The target was 5-carboxymethyl-2-hydroxymuconate isomerase from Endozoicomonas, possibly a single domain of it: MPHCIIEYSADIEQKYSIKELVSGIHQGALESGLFRAEDIKSRAFPCEYFQTAAPDQSFVHVTVRIMKGRTPAQKKGLSQKVLSAAEQIIPDVNILTVEILDIDTDSYSKRVVRKQCE

The starting design was a 74-residue minibinder: GRPLTPREEEAAFLEFSLVREDEFEEFYAAYTLRNAGDGGLSPAQQRAAEAAFRRERRPEFEAYKAEYRRRLNQ

Predicted starting complex, target first:
Amino acid sequence: MPHCIIEYSADIEQKYSIKELVSGIHQGALESGLFRAEDIKSRAFPCEYFQTAAPDQSFVHVTVRIMKGRTPAQKKGLSQKVLSAAEQIIPDVNILTVEILDIDTDSYSKRVVRKQCE
Amino acid sequence: GRPLTPREEEAAFLEFSLVREDEFEEFYAAYTLRNAGDGGLSPAQQRAAEAAFRRERRPEFEAYKAEYRRRLNQ
Repeated sequence: MPHCIIEYSADIEQKYSIKELVSGIHQGALESGLFRAEDIKSRAFPCEYFQTAAPDQSFVHVTVRIMKGRTPAQKKGLSQKVLSAAEQIIPDVNILTVEILDIDTDSYSKRVVRKQCE
Repeated sequence: GRPLTPREEEAAFLEFSLVREDEFEEFYAAYTLRNAGDGGLSPAQQRAAEAAFRRERRPEFEAYKAEYRRRLNQ
């Protein structure tokens, strides 16, 4: 944990690299100083079917799911860091939003496959 | 087999802390609050937090290294 989940209106692919968007948002989460680099996982999903207030209004929504234990100020700083990182990649996207969500740690499960060292 | 190299020890610690994510995350969040308040840790502070966790879990990590070494020898 954390998980950075990027949902975007698919039209933005015509102008912007989604690979760069994923990388920039991942780096923003890393630069928050709240997480170890090895724990961050990031991905993006196109919204092929979407509706907004106007034709051609594009959007990106980022959800960052984290384990509990961060303060409201730390979570606000995280959302602002991620927002700023995304703005640098997609300056012309109409609506950009970032949401920080604590997971229910009591129901969270994880499995790590142990690598053989080579 | 042989003793772990320094590189292999760092890989073992990374695996150890990933397997114990709940413990590590709780430790790291508490460390961050004590050392950076409502902010985040610098890169140097992040390394210090990992070192501190390693020290606090030293018996568990030494046992984990022995298991890790056995896997290298298989």

The site comprised the target's Met1, the stretches from Ser32 to Asp39 and Met67 to Gln74, and loop residues from Thr105 to Arg114. Every structure and outcome described here was computed, and none was measured. Substitutions always refer to the binder, and each trial was compared with the baseline, the best design up to that point. The starting design could not be placed on the target with confidence.

The first trial, Gly37Leu/Gly40Trp, replaced two loop glycines that had no reliable contacts. It underperformed in silico and was dropped. The binder still lacked a dependable pose, so no contacts explained the result.

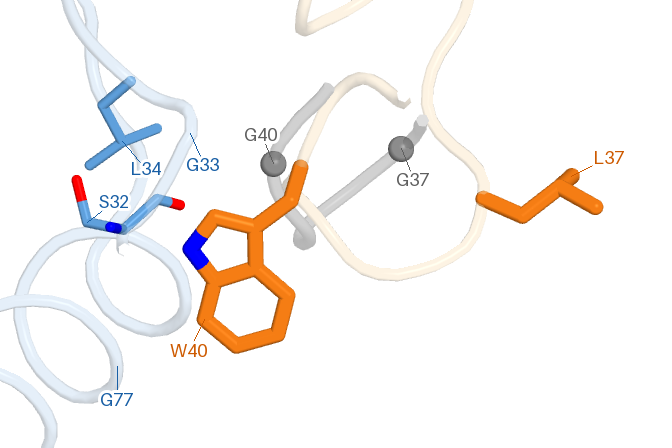
Gly37Leu/Gly40Trp near target Ser32, Gly33 and Leu34, with old side chains in gray, new ones in orange and target residues in blue. In every panel, a dashed line is a polar contact in that particular model; the discussion ignores those that don't recur across predictions.

Tyr28Phe/Arg71Asp changed one residue in helix 2 and one in helix 3, again with no established partners. The pair was predicted to improve binding and became the baseline. A credible pose emerged, with Phe28 against target Leu34 and Phe35, and Asp71 salt-bridged to target Arg114. Removing a hydroxyl plausibly suited the hydrophobic patch, and reversing the charge suited the arginine, but their contributions could not be separated.

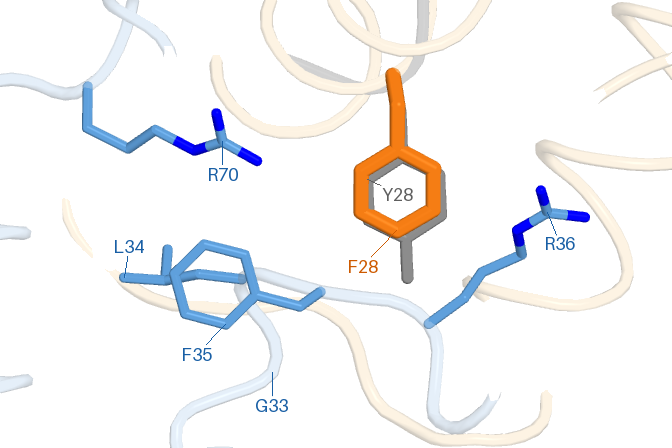
Tyr28Phe beside target Leu34, Phe35 and Arg36.

Glu21Ala/Gly39Trp/Glu50Tyr altered three contacting residues. Glu21, in helix 2, lay against target Met67, Tyr108 and Lys110, with hydrogen bonds to Tyr108 and the Met1 backbone and a salt bridge to Lys110. The backbone of loop residue Gly39 hydrogen-bonded to target Gln74, while Glu50, in helix 3, paired with target Arg36 near target Glu38. The variant underperformed badly in silico. No clear pose survived, perhaps because two salt bridges were removed at once.

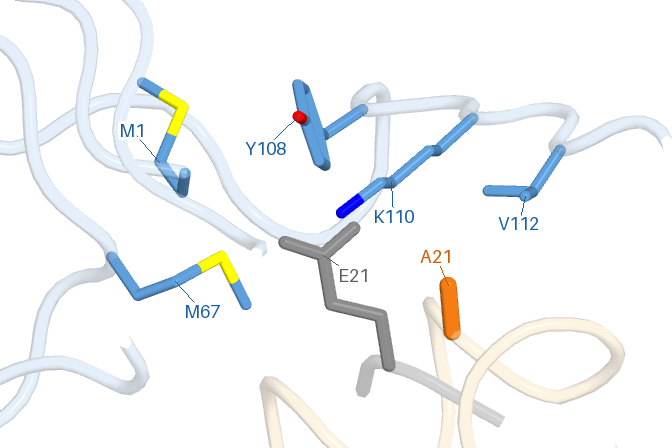
Glu21Ala among target Met1, Met67, Tyr108 and Lys110.

Leu18Phe enlarged a helix 1 residue that rested on target Lys110. It outperformed the baseline in silico and was kept. The ring reached target Glu38 and Val112 as well, probably covering the surface more fully than leucine. Elsewhere, Phe28 exchanged target Phe35 for Arg36, and the binder's Gln46 gained hydrogen bonds to the backbone of target Gly33 and Phe35.

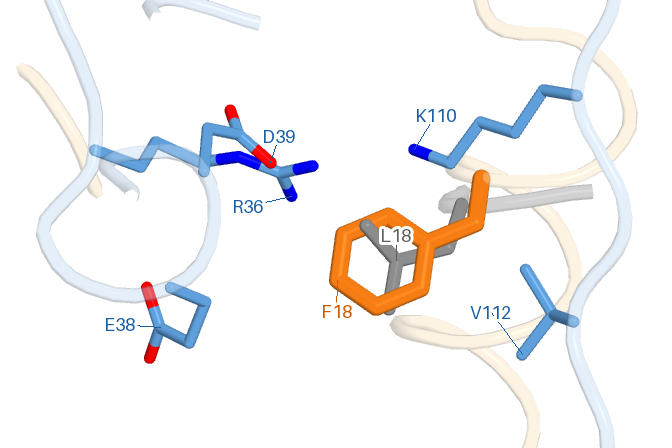
Leu18Phe with target Glu38, Lys110 and Val112.

Next came Asp38Thr, in the binder's loop, where the aspartate hydrogen-bonded to target Thr71 and touched Ala73. This was predicted to impair binding. Threonine kept the Ala73 contact but lost the hydrogen bond. Although binder Leu33 now met target Thr71, the bonds from Gly39 to target Gln74 and from Gln46 to target Gly33 also disappeared, suggesting that the aspartate helped position the loop.

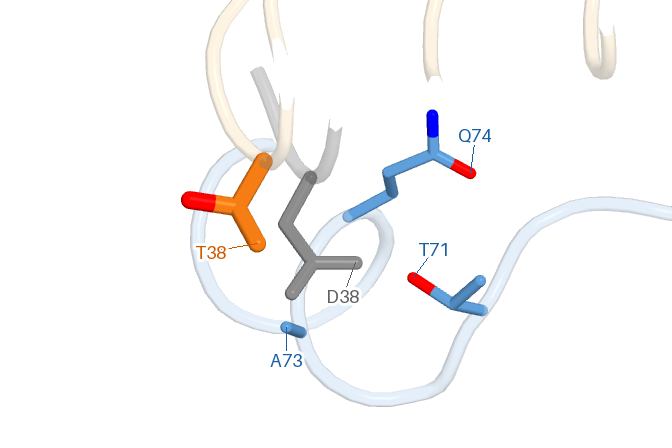
Asp38Thr next to target Thr71, Ala73 and Gln74.

Phe13Leu/Glu15Met changed two helix 1 residues: Phe13 grazed target Arg36, and Glu15 formed a salt bridge with target Arg114. Predicted binding was severely impaired, and the pose became uncertain. Losing the charge pair seemed the likelier cause, although this trial did not isolate it.

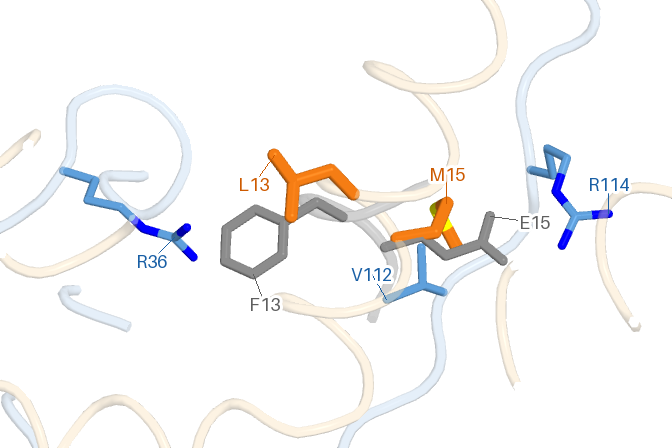
Phe13Leu/Glu15Met laid onto the earlier design's pose, near target Arg36, Val112 and Arg114.

Leu41Phe concerned a loop residue whose backbone hydrogen-bonded to that of target Gly33. The variant underperformed by a wide margin in silico and could no longer be placed reliably. A backbone bond does not directly require leucine, so the contacts left this unexplained; the ring may have disturbed the loop's shape.

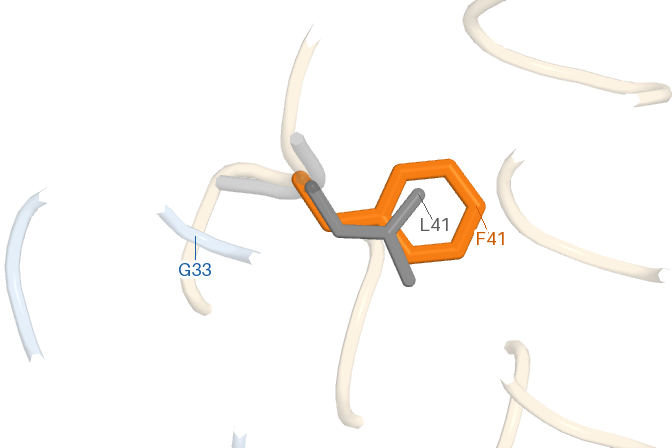
Leu41Phe beside target Gly33.

Leu14Phe/Phe28Tyr/Asp71Arg enlarged a helix 1 residue lying on target Glu38 and restored the starting residues at two positions that contacted target Arg36 and Arg114, respectively. The combination was predicted to impair binding greatly. The pose dissolved, consistent with the earlier benefit of Phe28 and Asp71. An arginine facing target Arg114 could have been repulsive, though Phe14 might also have contributed.

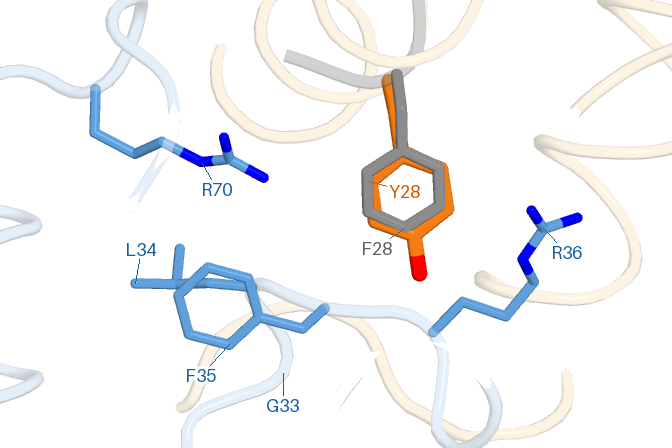
Phe28Tyr near target Leu34, Phe35 and Arg36.

Val19Ile added a methylene at a helix 1 position with no persistent target contact. It underperformed in silico. Isoleucine only brushed target Lys110 and Val112, while Phe18 lost target Glu38, Phe28 lost target Arg36, and Glu21 lost its salt bridge. The extra bulk apparently shifted better contacts out of place.

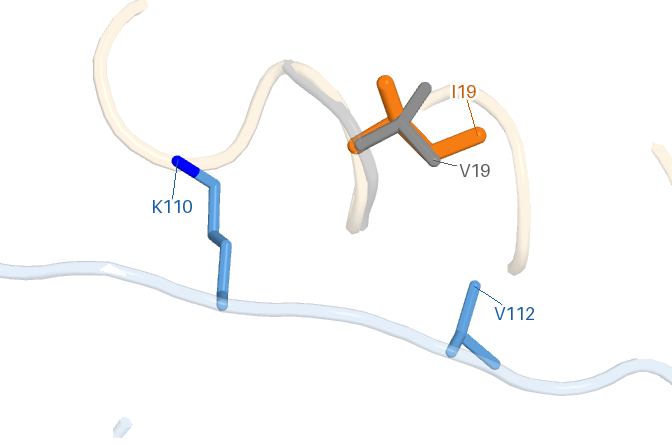
Val19Ile near target Lys110 and Val112.

Glu15Asn replaced the helix 1 partner of target Arg114 with a shorter, neutral residue. A large impairment of binding was predicted. Asparagine still touched the arginine but could not form the salt bridge, and Gln46 lost its bond to target Gly33. Mere contact with Arg114 appeared insufficient here.

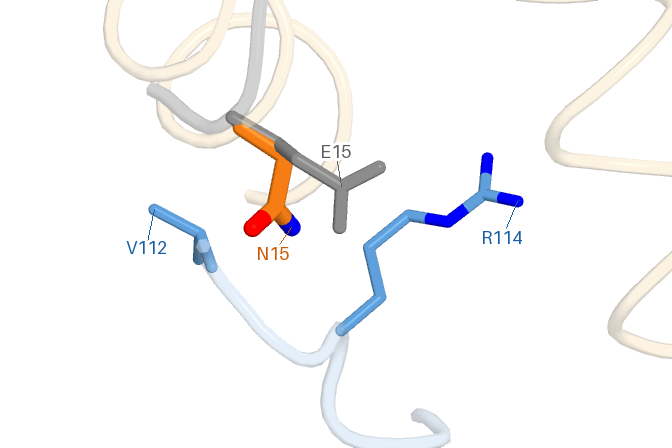
Glu15Asn with target Val112 and Arg114.

In Ser17Gln/Gly37Thr/Gly40Asn, the helix 1 serine had hydrogen-bonded to target Arg36, the Gly37 backbone had bonded to target Gln74, and Gly40 had skimmed target Ser32, Gly33 and Leu34. This variant strongly underperformed in silico, leaving no trustworthy pose. The loop may have needed conformations that glycine adopts easily, but the longer residue at 17 was also a suspect.

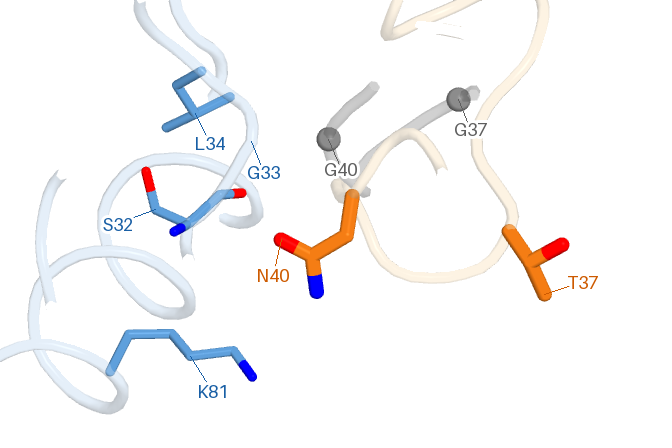
Gly37Thr/Gly40Asn near target Ser32, Gly33 and Leu34.

Phe18Asp put a carboxylate in place of the ring lying across target Glu38, Lys110 and Val112. It was predicted to impair binding. Aspartate still touched the latter two and gained a salt bridge to Lys110, but sat close to the like-charged target Asp39. Phe28 lost target Arg36, and Gln46 lost both its bonds to the target backbone. The new charge pair evidently did not make up for the ring.

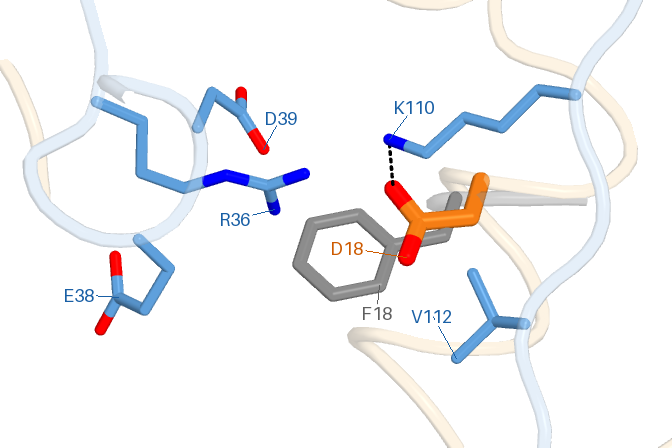
Phe18Asp among target Glu38, Asp39, Lys110 and Val112.

Glu21Leu changed only the glutamate that engaged target Met1, Met67, Tyr108 and Lys110. In silico, it underperformed drastically. No confident pose remained. Leucine offered similar bulk but neither hydrogen bonds nor charge, which implied that these polar interactions anchored the binder.

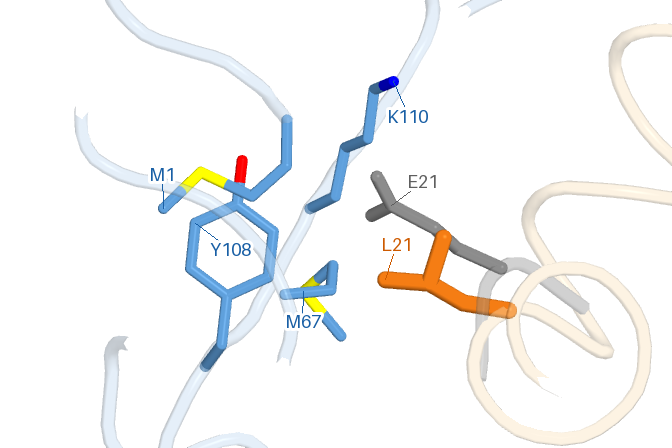
Glu21Leu among target Met1, Met67, Tyr108 and Lys110.

Asp22Glu/Gly39Phe/Ala66Glu involved a helix 2 residue lightly touching target Met67 and Thr105, the loop glycine bonded to target Gln74, and a helix 3 residue with no steady contact. The set outperformed the baseline in silico and was carried forward. All three positions kept essentially the same relationship to the target, so the contacts did not explain the gain. Position 39, at least, could accommodate an aromatic side chain while keeping its backbone bond.

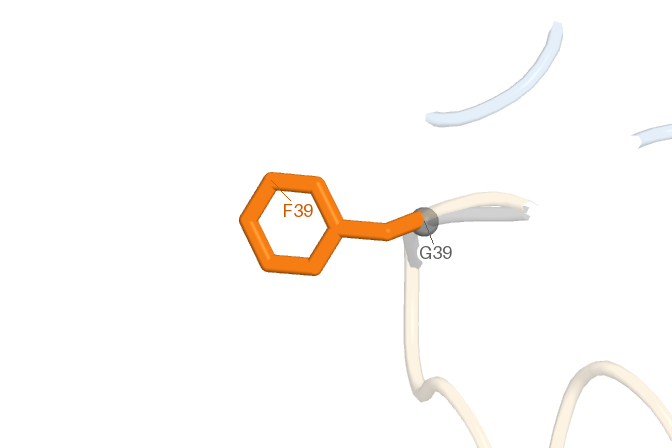
Gly39Phe, with no target residue close enough to be drawn.

Phe13Ala/Glu21Lys/Tyr68Phe altered the marginal contact with target Arg36, the glutamate paired with target Lys110, and a helix 3 tyrosine resting on target Arg114. Binding was predicted to be heavily impaired, and the pose was lost. Placing lysine opposite Lys110 was a plausible cause, in keeping with Glu21Leu, although the other substitutions were not tested alone.

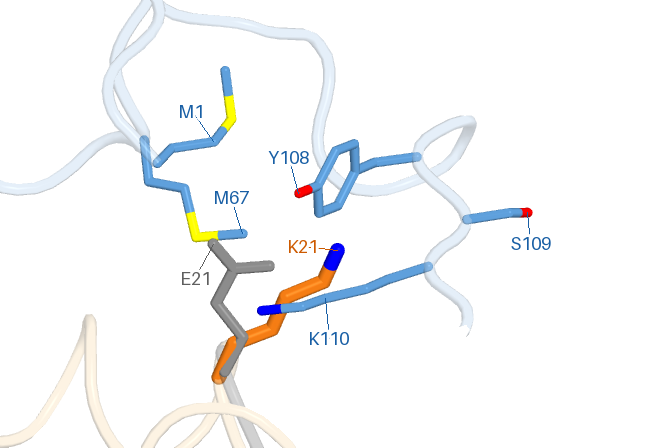
Glu21Lys laid onto the earlier design's pose, near target Met1, Met67, Tyr108 and Lys110.

Phe18Gln replaced the ring, which by then lay on target Glu38 and Val112 while its backbone hydrogen-bonded to target Lys110. The variant markedly underperformed in silico and had no well-defined pose. Taken with leucine and aspartate, this suggested that the position favored a broad nonpolar face.

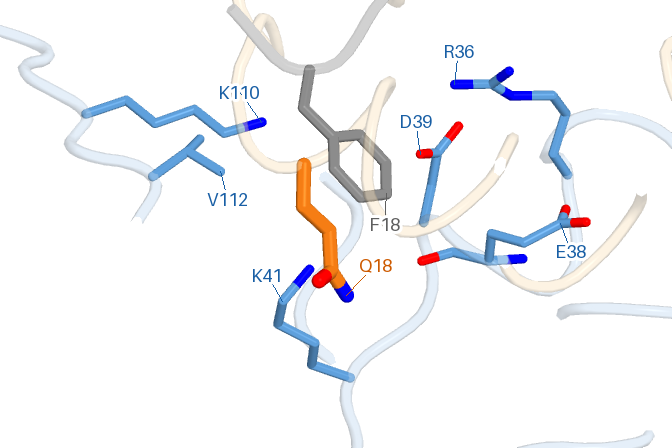
Phe18Gln laid onto the earlier design's pose, near target Glu38, Lys110 and Val112.

Glu15Asp/Phe28Asn shortened the partner of target Arg114 and removed the ring from target Arg36. Together they were predicted to impair binding sharply. Asp15 kept the salt bridge, Asn28 hydrogen-bonded to the target Leu34 backbone, and binder Tyr64 gained a bond to Arg114. However, Gln46 lost both its bonds to the target backbone, and Asp71 packed less closely on Arg114. The missing ring was the more obvious liability, though aspartate's shorter reach could also have mattered.

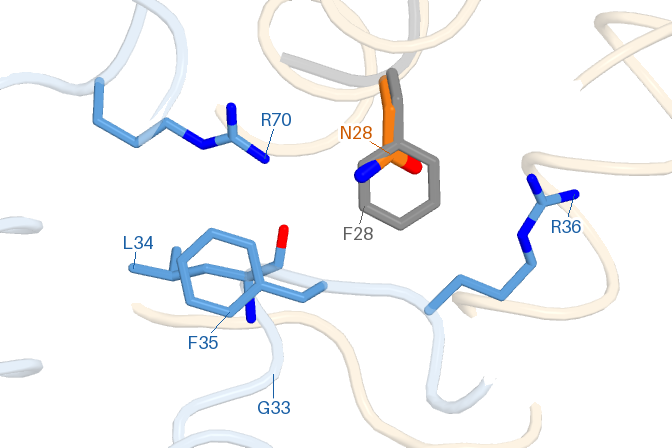
Phe28Asn beside target Leu34, Phe35 and Arg36.

Ser17Thr added a methyl group to the residue hydrogen-bonded to target Arg36. It was predicted to improve binding and became the baseline. The hydrogen bond persisted and no new contact accounted for the gain; the branched side chain may have held the hydroxyl more steadily.

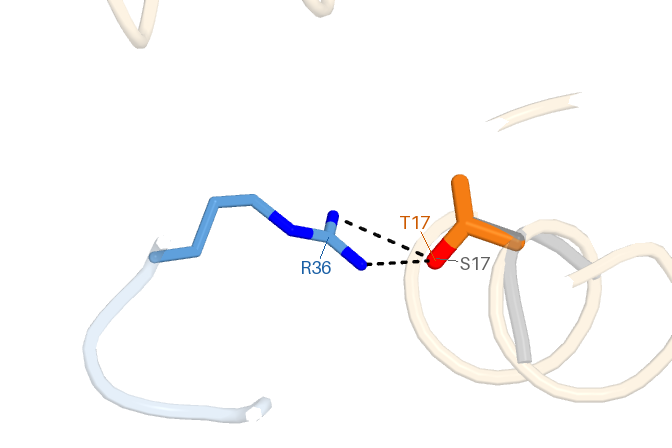
Ser17Thr with target Arg36.

Phe28Ile exchanged the ring on target Arg36 for a branched aliphatic group. It underperformed substantially in silico. Isoleucine made no lasting target contact, and Gln46 again lost both bonds, although binder Glu50 no longer sat near target Glu38. Hydrophobicity alone seemed inadequate: of the residues tried here, phenylalanine apparently had the best reach and shape.

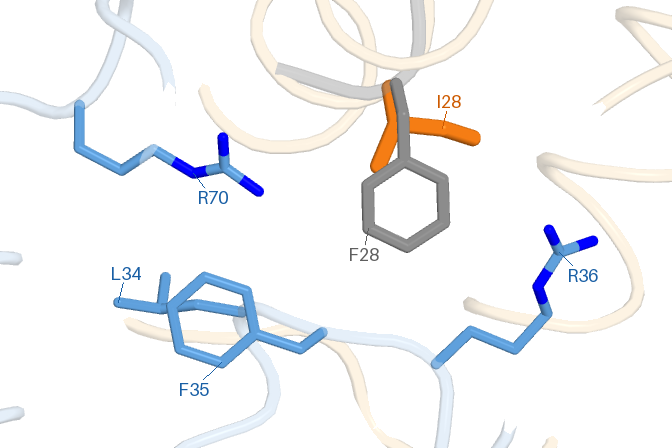
Phe28Ile near target Leu34, Phe35 and Arg36.

The best design carried Ser17Thr/Leu18Phe/Asp22Glu/Tyr28Phe/Gly39Phe/Ala66Glu/Arg71Asp. It far outperformed the start in silico and had a confidently predicted interface.

Its sequence was: GRPLTPREEEAAFLEFTFVREEEFEEFFAAYTLRNAGDFGLSPAQQRAAEAAFRRERRPEFEAYKEEYRRDLNQ

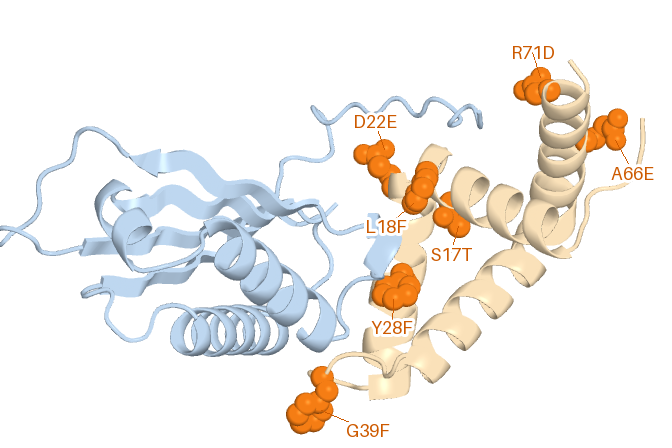
The whole final complex, with the target in pale blue, the binder in pale orange and side chains that differ from the start as orange spheres.

The predictions favored a binder that met this target's basic residues with carboxylates: Glu21 at target Lys110, where it also bonded to Tyr108 and Met1, and Glu15 and Asp71 at target Arg114. Glu25 and Glu50 added salt bridges to target Arg70 and Arg36, though neither was tested alone. Phenylalanine was preferred at 18, over target Glu38 and Val112, and at 28, where it joined binder Phe24 on target Arg36. A small hydroxyl-bearing residue at 17, preferably threonine, also suited that arginine.

In the binder's loop, the models favored keeping Asp38 for target Thr71, Leu41 beside target Gly33 and, less certainly, the glycines at 37 and 40. The bonds from Gln46 to the backbone of target Gly33 and Phe35 often weakened or vanished in poorer designs. The predictions argued against neutralizing Glu15 or Glu21, putting polar residues at 18, giving up the ring at 28, and adding bulk at 19 or 41.